A protein surface that mixes aliphatic side chains with charged ones poses a problem of balance: a binder must exclude water from the nonpolar parts without leaving the charges buried and unpaired. The site considered here, a helix and an adjacent strand of mouse RWD domain-containing protein 1, is such a surface, and the binder is a nanobody. All structures and outcomes below are computed rather than measured, with each effect judged at a predicted interface.

Target sequence: NELEALESIYPDSFTVLSESPPSFTITVTSEAGENDETVQTTLKFTYSEKYPDETPLYEIFSQENLEDNDVSDILKLLALQAEENLGMVMIFTLVTAVQEKLNEI

Starting nanobody: EVKLVESGGGLVQPGGSLRLSCAASGGDSDVLRMGWYRQTPGKQRDLVADIRSSGKTNYGDSVKGRFTISRDNTKNTVYLQMNSLKPEDTAVYYCARVDVKVKTLTAEITEYWGQGTQVTVSS

Modelled complex:
């Protein structure tokens, strides 16, 4: 069960918002840079009716220290990665891609 | 506004071939995927084939090995080569395109559909 796996992978940052339809958040924080600054975003996912044969609904639920263009870049990344992964459960892949993006900022 | 124009449908004998085309025009959003679905009366639309932004393709189980999706260099036209056609392939074939437009905190996903082209496989 993907939700059980996500709770195990992200025990401190995974939060269920609804069970029908399944909706949850995962908070992603960048690695600290040389001056201890981090950026953070909380991603909200909602399973679509035919997930994973359709993409999940995704949005930026909240964020800290991101500029508007960084937020736009993250949304574009999510759209592209979700389409690439149709047919397979994908939340871990999506969150990992966002983590990598945040670490580059 | 994106408009999809389908062509290539018709009547063909079992074992024959057809090539469908779908040309997209208009719009200024980014393309996520484009492809073909089919529908018989009283049933849901079923995936036939799609091609993703990356070029990765996906096929419905009943058409694997017989149908091939491709796109032109502009990525605004997709083709469906249908070989070894069977009576079960008889359906209305719809072109579909999914686009994204990114706003401040949301991604707006839009689906565009053509009007459909009839494919009939009968002796």
């Amino acid at each position: 069960n993907e939700l059980e796996a996500l709770e195990s992978i992200y025990p401190d940052s995974f939060t269920v918002l609804s069970e029908s339809p399944p909706s949850f958040t995962i908070t992603v924080t960048s690695e600290a840079g040389e001056n201890d600054e981090t950026v953070q975003t909380t991603l909200k996912f909602t399973y679509s009716e035919k997930y994973p044969d359709e993409t999940p609904l995704y949005e930026i639920f909240s964020q800290e220290n991101l500029e508007d263009n960084d937020v736009s870049d993250i949304l574009k990344l999510l759209a592209l990665q979700a389409e690439e992964n149709l047919g397979m459960v994908m939340i871990f892949t999506l969150v990992t891609a966002v983590q990598e993006k945040l670490n580059e900022i | 506004e994106v408009k999809l124009v389908e062509s290539g449908g018709g009547l063909v004998q079992p074992g024959g071939s057809l090539r469908l085309s779908c040309a997209a025009s208009g719009g200024d959003s980014d393309v996520l995927r484009m492809g073909w679905y089919r529908q018989t009366p009283g049933k849901q639309r079923d995936l036939v084939a799609d091609i993703r932004s990356s070029g990765k393709t996906n096929y419905g189980d009943s058409v694997k090995g017989r149908f091939t999706i491709s796109r032109d260099n502009t990525k605004n036209t997709v083709y469906l080569q249908m070989n070894s056609l069977k009576p079960e392939d008889t359906a209305v074939y719809y072109c579909a395109r999914v686009d994204v437009k990114v706003k401040t905190l949301t991604a707006e996903i839009t689906e565009y559909w053509g009007q459909g082209t009839q494919v009939t496989v009968s002796s």

Residues are numbered sequentially along each chain, not by an antibody scheme. Each step applies its swaps to the incumbent, the best design so far. Swapped residues always belong to the binder, and the residues they touch to the target.

The first step pairs R33→L in CDR1 with V102→E in CDR3. R33 forms a salt bridge with target E83, while V102 rests against S72, L75 and K76. The predicted effect on affinity is detrimental, and the variant cannot be placed reliably on the target. Either the loss of an ion pair or a new charge in a packed position could be responsible.

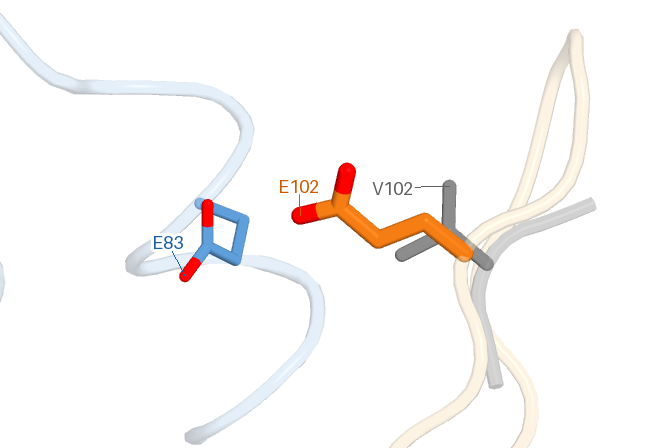
V102→E is shown near target E83, with the old binder laid onto the new pose, the old side chain gray, the new one orange and the target blue. Throughout, dashed lines are the polar contacts of just the one model drawn; only those that persist from model to model count as bonds in the text.

The binder is next altered by L105→F and A107→L in CDR3, where L105 lies against target I60 and A107 grazes Y58 and L75. Its modelled grip is thereby loosened. No dependable binding geometry emerges; the added bulk may crowd the strand, though neither swap can be blamed individually.

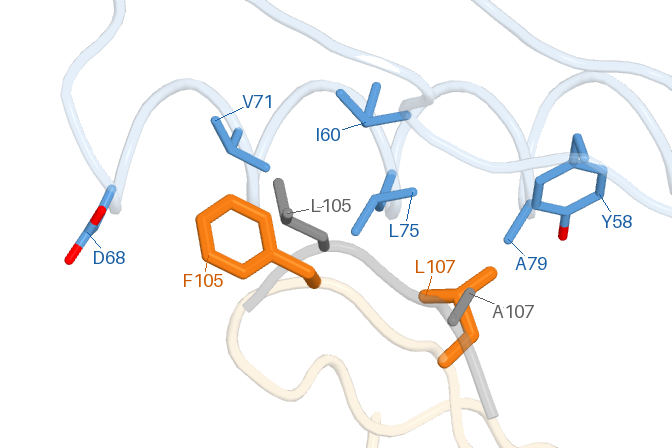
L105→F and A107→L are shown with target Y58, I60, D68, V71, L75 and A79.

K56→Y replaces a CDR2 lysine that just reaches target E84. In the prediction, the change seems to hurt. The tyrosine's contacts are uncertain, but a positive charge near this acidic end of the helix may be useful even without close contact.

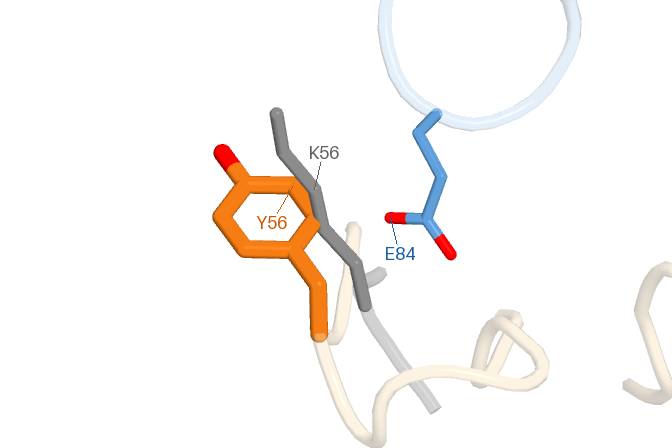
K56→Y is shown with target E84.

I109→L moves a branch point in a CDR3 side chain that brushes target Y58. The computed verdict is reduced binding. The complex is poorly defined, and so faint an original contact does not explain the loss.

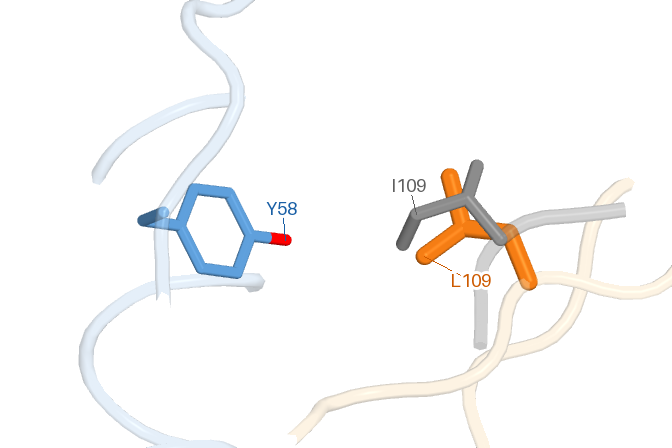
I109→L is shown with target Y58.

A107→W puts an indole in place of the methyl group that skirts target Y58 and L75. If it is applied, binding is expected to go down. The model settles on no trustworthy arrangement, plausibly because the space between strand and helix cannot hold the ring.

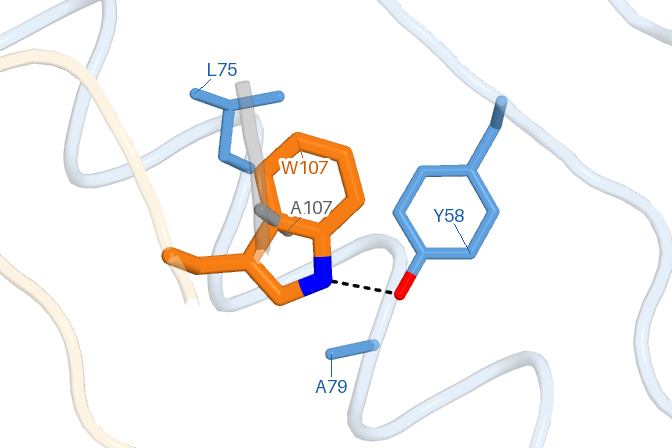
A107→W is shown with target Y58, L75 and A79.

The following step combines L32→M, at a CDR1 residue seated on target A79 and E83, with K56→Y at the fringe of E84. The expected effect on affinity is unfavourable, and the new contacts cannot be assigned. Since K56→Y is a setback by itself, little can be concluded about methionine.

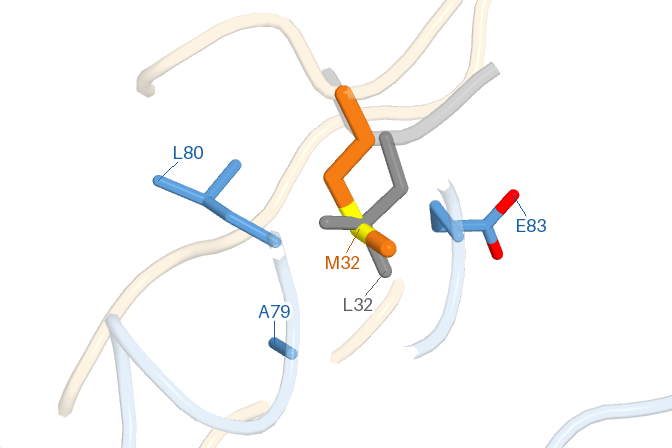
L32→M is shown with target A79, L80 and E83.

The binder is then altered by K103→T, at a CDR3 position only marginally in contact with target S72 and L75. Its predicted grip stays about as it was, and the starting design remains the incumbent. The lysine appears to contribute little, although the variant's uncertain placement weakens that inference.

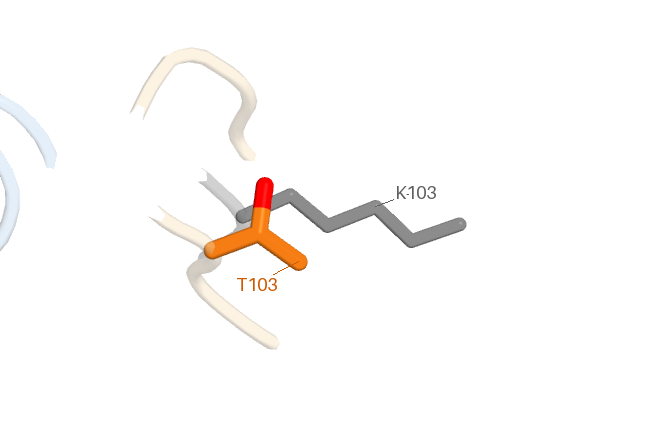
K103→T is shown, with no target residue close enough to be drawn.

S54→H in CDR2 is tried with T106→M in CDR3. S54 hydrogen-bonds to target E84, and T106 lightly touches L75. The change seems to hurt modelled binding and leaves the docking in doubt. Histidine may be unable to reproduce the short serine's hydrogen bond, but the methionine could also be at fault.

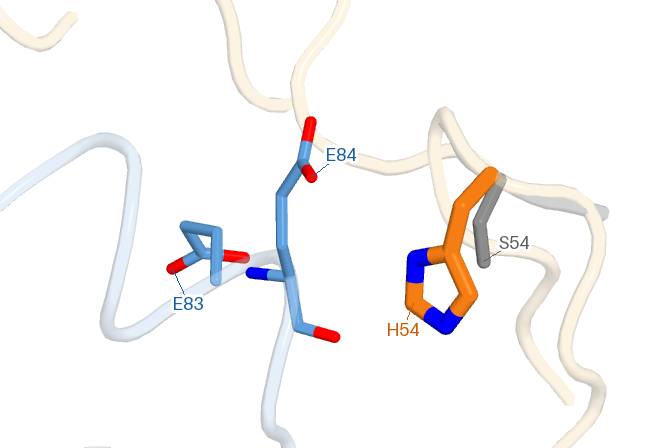
S54→H is shown with target E83 and E84, the old binder laid onto the new pose.

L32→I is combined with R52→F in CDR2. L32 sits on target A79 and E83, while R52 donates a hydrogen bond to the backbone of E83. The computed verdict is greatly improved binding, and both swaps enter the incumbent. I32 keeps the leucine's partners and adds L80, and F52 gives up the hydrogen bond to lie across L80, E83 and E84. The gain probably comes from covering L80 and the methylene groups of the glutamates, which offer nonpolar surface despite their charged tips. This step alone cannot divide the credit.

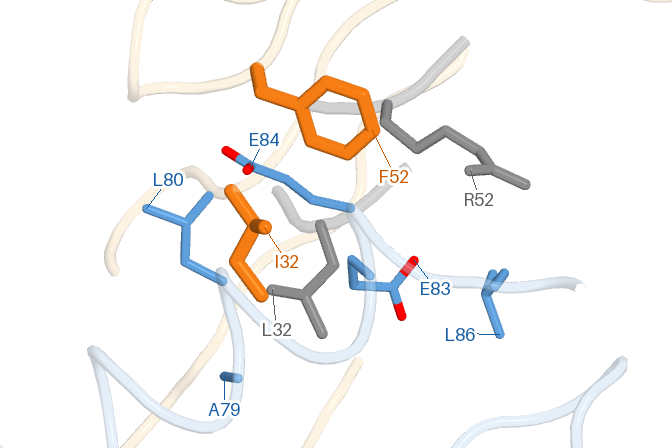
L32→I and R52→F are shown with target A79, L80, E83, E84 and L86.

I32→L is next paired with L105→R. In the incumbent, I32 touches target A79, L80 and E83, while L105 leans on I60 and shares a backbone-to-backbone hydrogen bond with it. If both swaps are applied, binding is predicted to stay roughly flat, so neither is kept. L32 loses E83, R105 preserves the I60 contacts while adding hydrogen bonds to the backbones of I60 and F61, and binder K56 settles against E84. The new bonds may only repay the cost of stripping water from arginine, or the two swaps may offset each other.

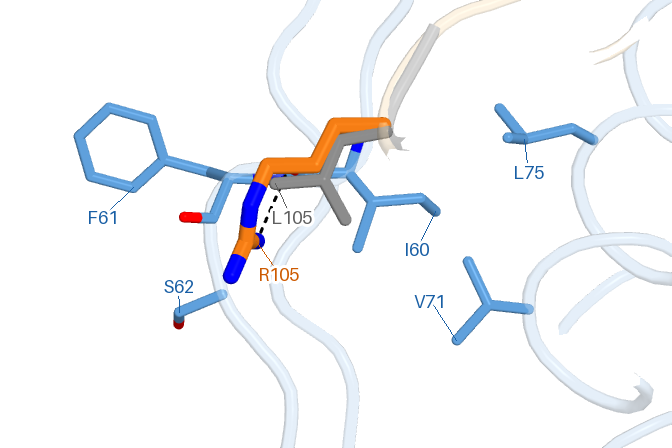
L105→R is shown with target I60, F61, S62, V71 and L75.

A107→F enlarges an alanine that now sits directly against target Y58. The change seems to hurt predicted binding severely, and no credible docking remains. As with tryptophan, the likely reason is a lack of room for a ring where CDR3 meets the strand.

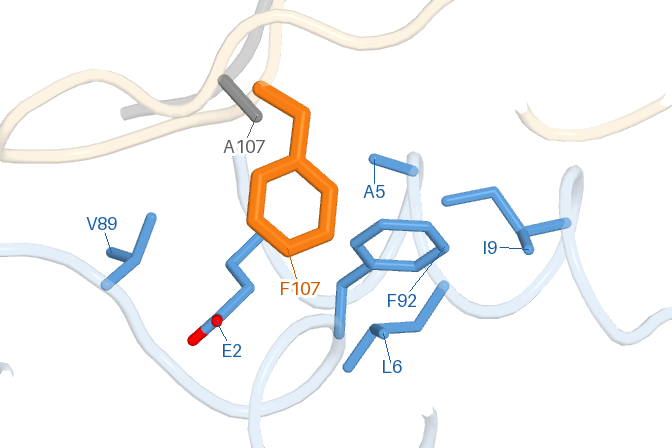
A107→F is shown with target E2, A5, L6, I9, V89 and F92, the old binder laid onto the new pose.

V98→L lengthens a CDR3 residue that scarcely reaches target E83. The verdict from the model is improved binding, and the swap is carried forward. L98 now presses against E83, although binder A107 eases away from Y58. The extra carbon probably fills a gap beside the glutamate.

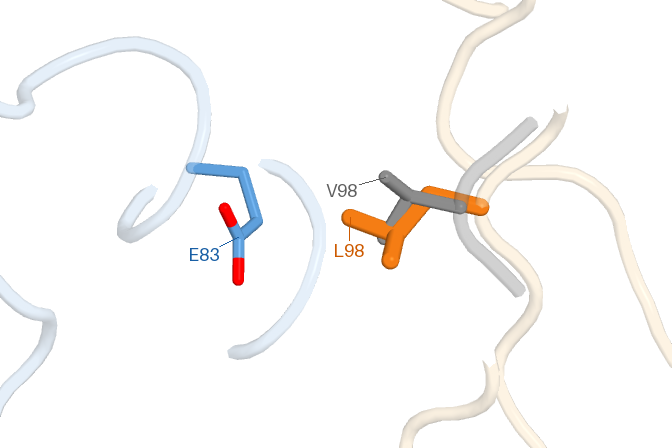
V98→L is shown with target E83.

D30→E in CDR1 accompanies V100→W in CDR3. D30 lies along target K76 and forms a salt bridge with it, while V100 covers A79. The predicted effect on affinity is strongly detrimental. E30 retains the salt bridge without the packing, W100 spreads over L75, K76 and A79, and binder A107 regains Y58. Elsewhere, however, binder I32 loses A79, F52 loses L80 and V102 loses K76. The indole may prop its neighbours off the helix, though the longer acid could share the blame.

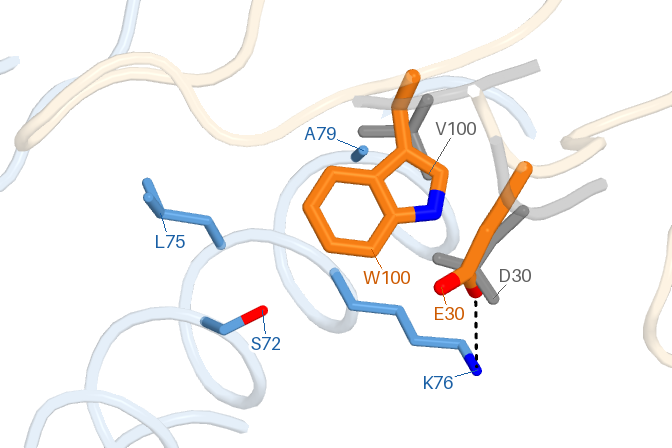
V100→W and D30→E are shown with target S72, L75, K76 and A79.

The binder is altered by S54→F and A107→L, replacing the hydroxyl bonded to target E84 and the methyl that skims Y58 and L75. Its computed grip is thereby greatly loosened. With no reliable structure to inspect, a lost hydrogen bond and crowding are both candidates, consistent with the earlier enlargements at these positions.

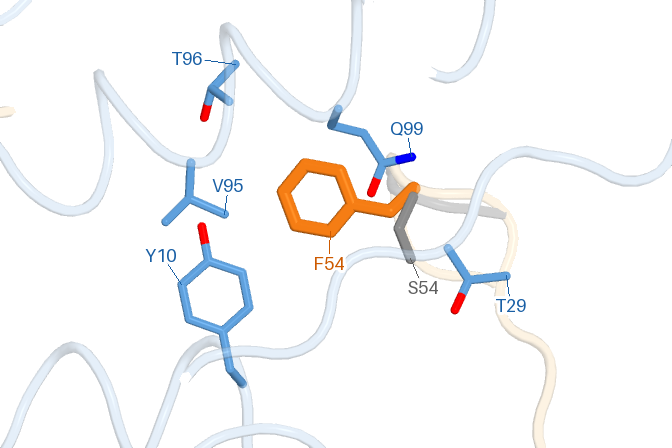
S54→F is shown with target Y10, T29, V95, T96 and Q99, the old binder laid onto the new pose.

I109→Y changes a residue in glancing contact with target Y58, A79 and E83. According to the model, the change seems to hurt. Y109 nevertheless hydrogen-bonds to Y58 and the backbone of A79 and rests on A79 and E83, while binder A107 returns to Y58. These contacts do not explain the result, although burying a hydroxyl can cost more than its bonds return.

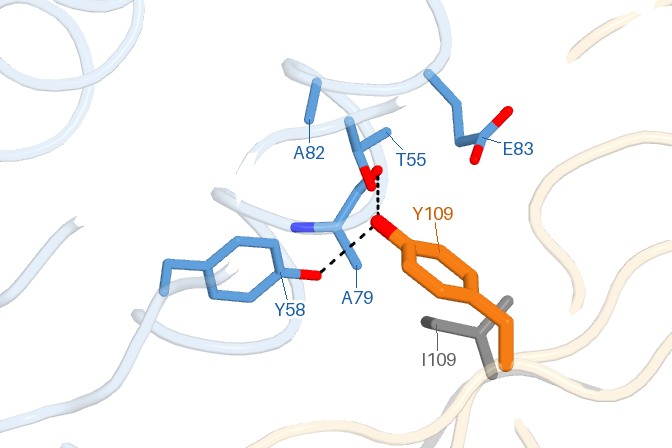
I109→Y is shown with target T55, Y58, A79, A82 and E83.

T104→G removes a CDR3 side chain at the margin of target V71 and L75. The computed verdict is slightly improved binding, and glycine joins the incumbent. Its contacts are just as faint and offer no explanation; glycine may let the loop turn more easily.

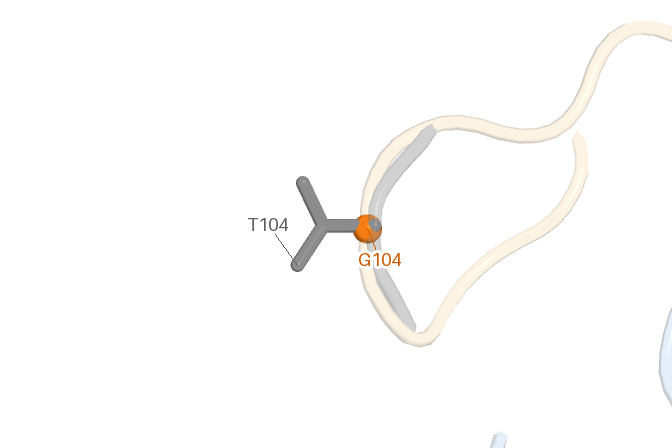
T104→G is shown, with no target residue near enough to be drawn.

I32→L is now made alone, at the isoleucine spanning target A79, L80 and E83. If it is applied, binding is expected to stay about level, and the incumbent keeps isoleucine. L32 holds A79 and L80 but releases E83. The two isomers thus appear nearly interchangeable, which suggests that R52→F supplies most of the gain it shares with L32→I.

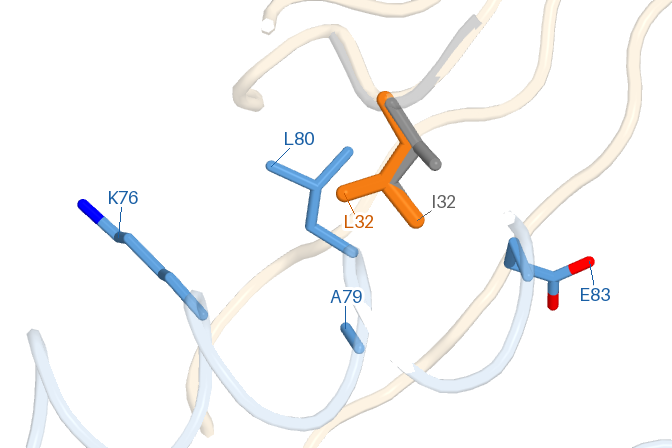
I32→L is shown with target K76, A79, L80 and E83.

The best design overall carries L32→I, R52→F, V98→L and T104→G. Its interface is modelled with confidence, and it is predicted to bind far better than the start.

Final nanobody: EVKLVESGGGLVQPGGSLRLSCAASGGDSDVIRMGWYRQTPGKQRDLVADIFSSGKTNYGDSVKGRFTISRDNTKNTVYLQMNSLKPEDTAVYYCARLDVKVKGLTAEITEYWGQGTQVTVSS

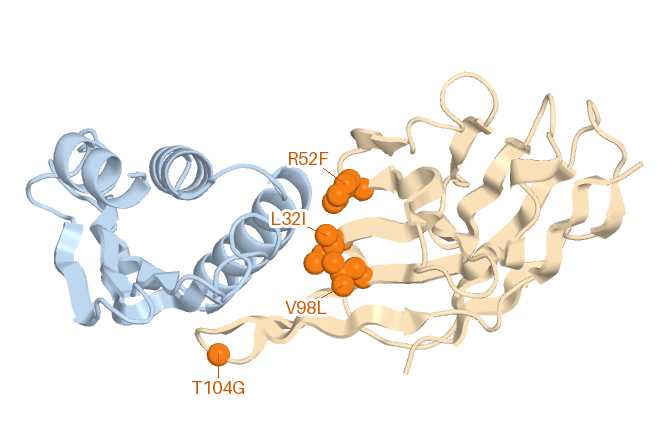
The whole final complex is shown with the target pale blue, the binder pale orange and the side chains that differ from the start as orange spheres.

The predictions favour a binder that covers the target helix with nonpolar side chains while giving its charges polar partners. The clearest preferences are phenylalanine at binder position 52, over target L80, E83 and E84, and leucine at 98, against E83. Isoleucine or leucine serves at 32, and valines at 100 and 102 continue the cover from target A79 to S72. Around this patch, binder D30 pairs with K76, R33 pairs with E83, and S54 and K56 hydrogen-bond to E84, although of these only K56 is tested alone. At the strand, binder T106 rests on E59, and position 105 makes a backbone hydrogen bond with I60 that either leucine or arginine can support.

The predictions also favour keeping alanine at 107 and isoleucine at 109, and lean slightly toward glycine at 104. They disfavour aromatic rings at 56, 107 and 109 and, on the weaker evidence of paired swaps, bulk at 54 or 100, an acid at 102 and the loss of R33. Added contacts alone are a poor guide here, since a larger side chain can touch more of the target while predicted binding falls.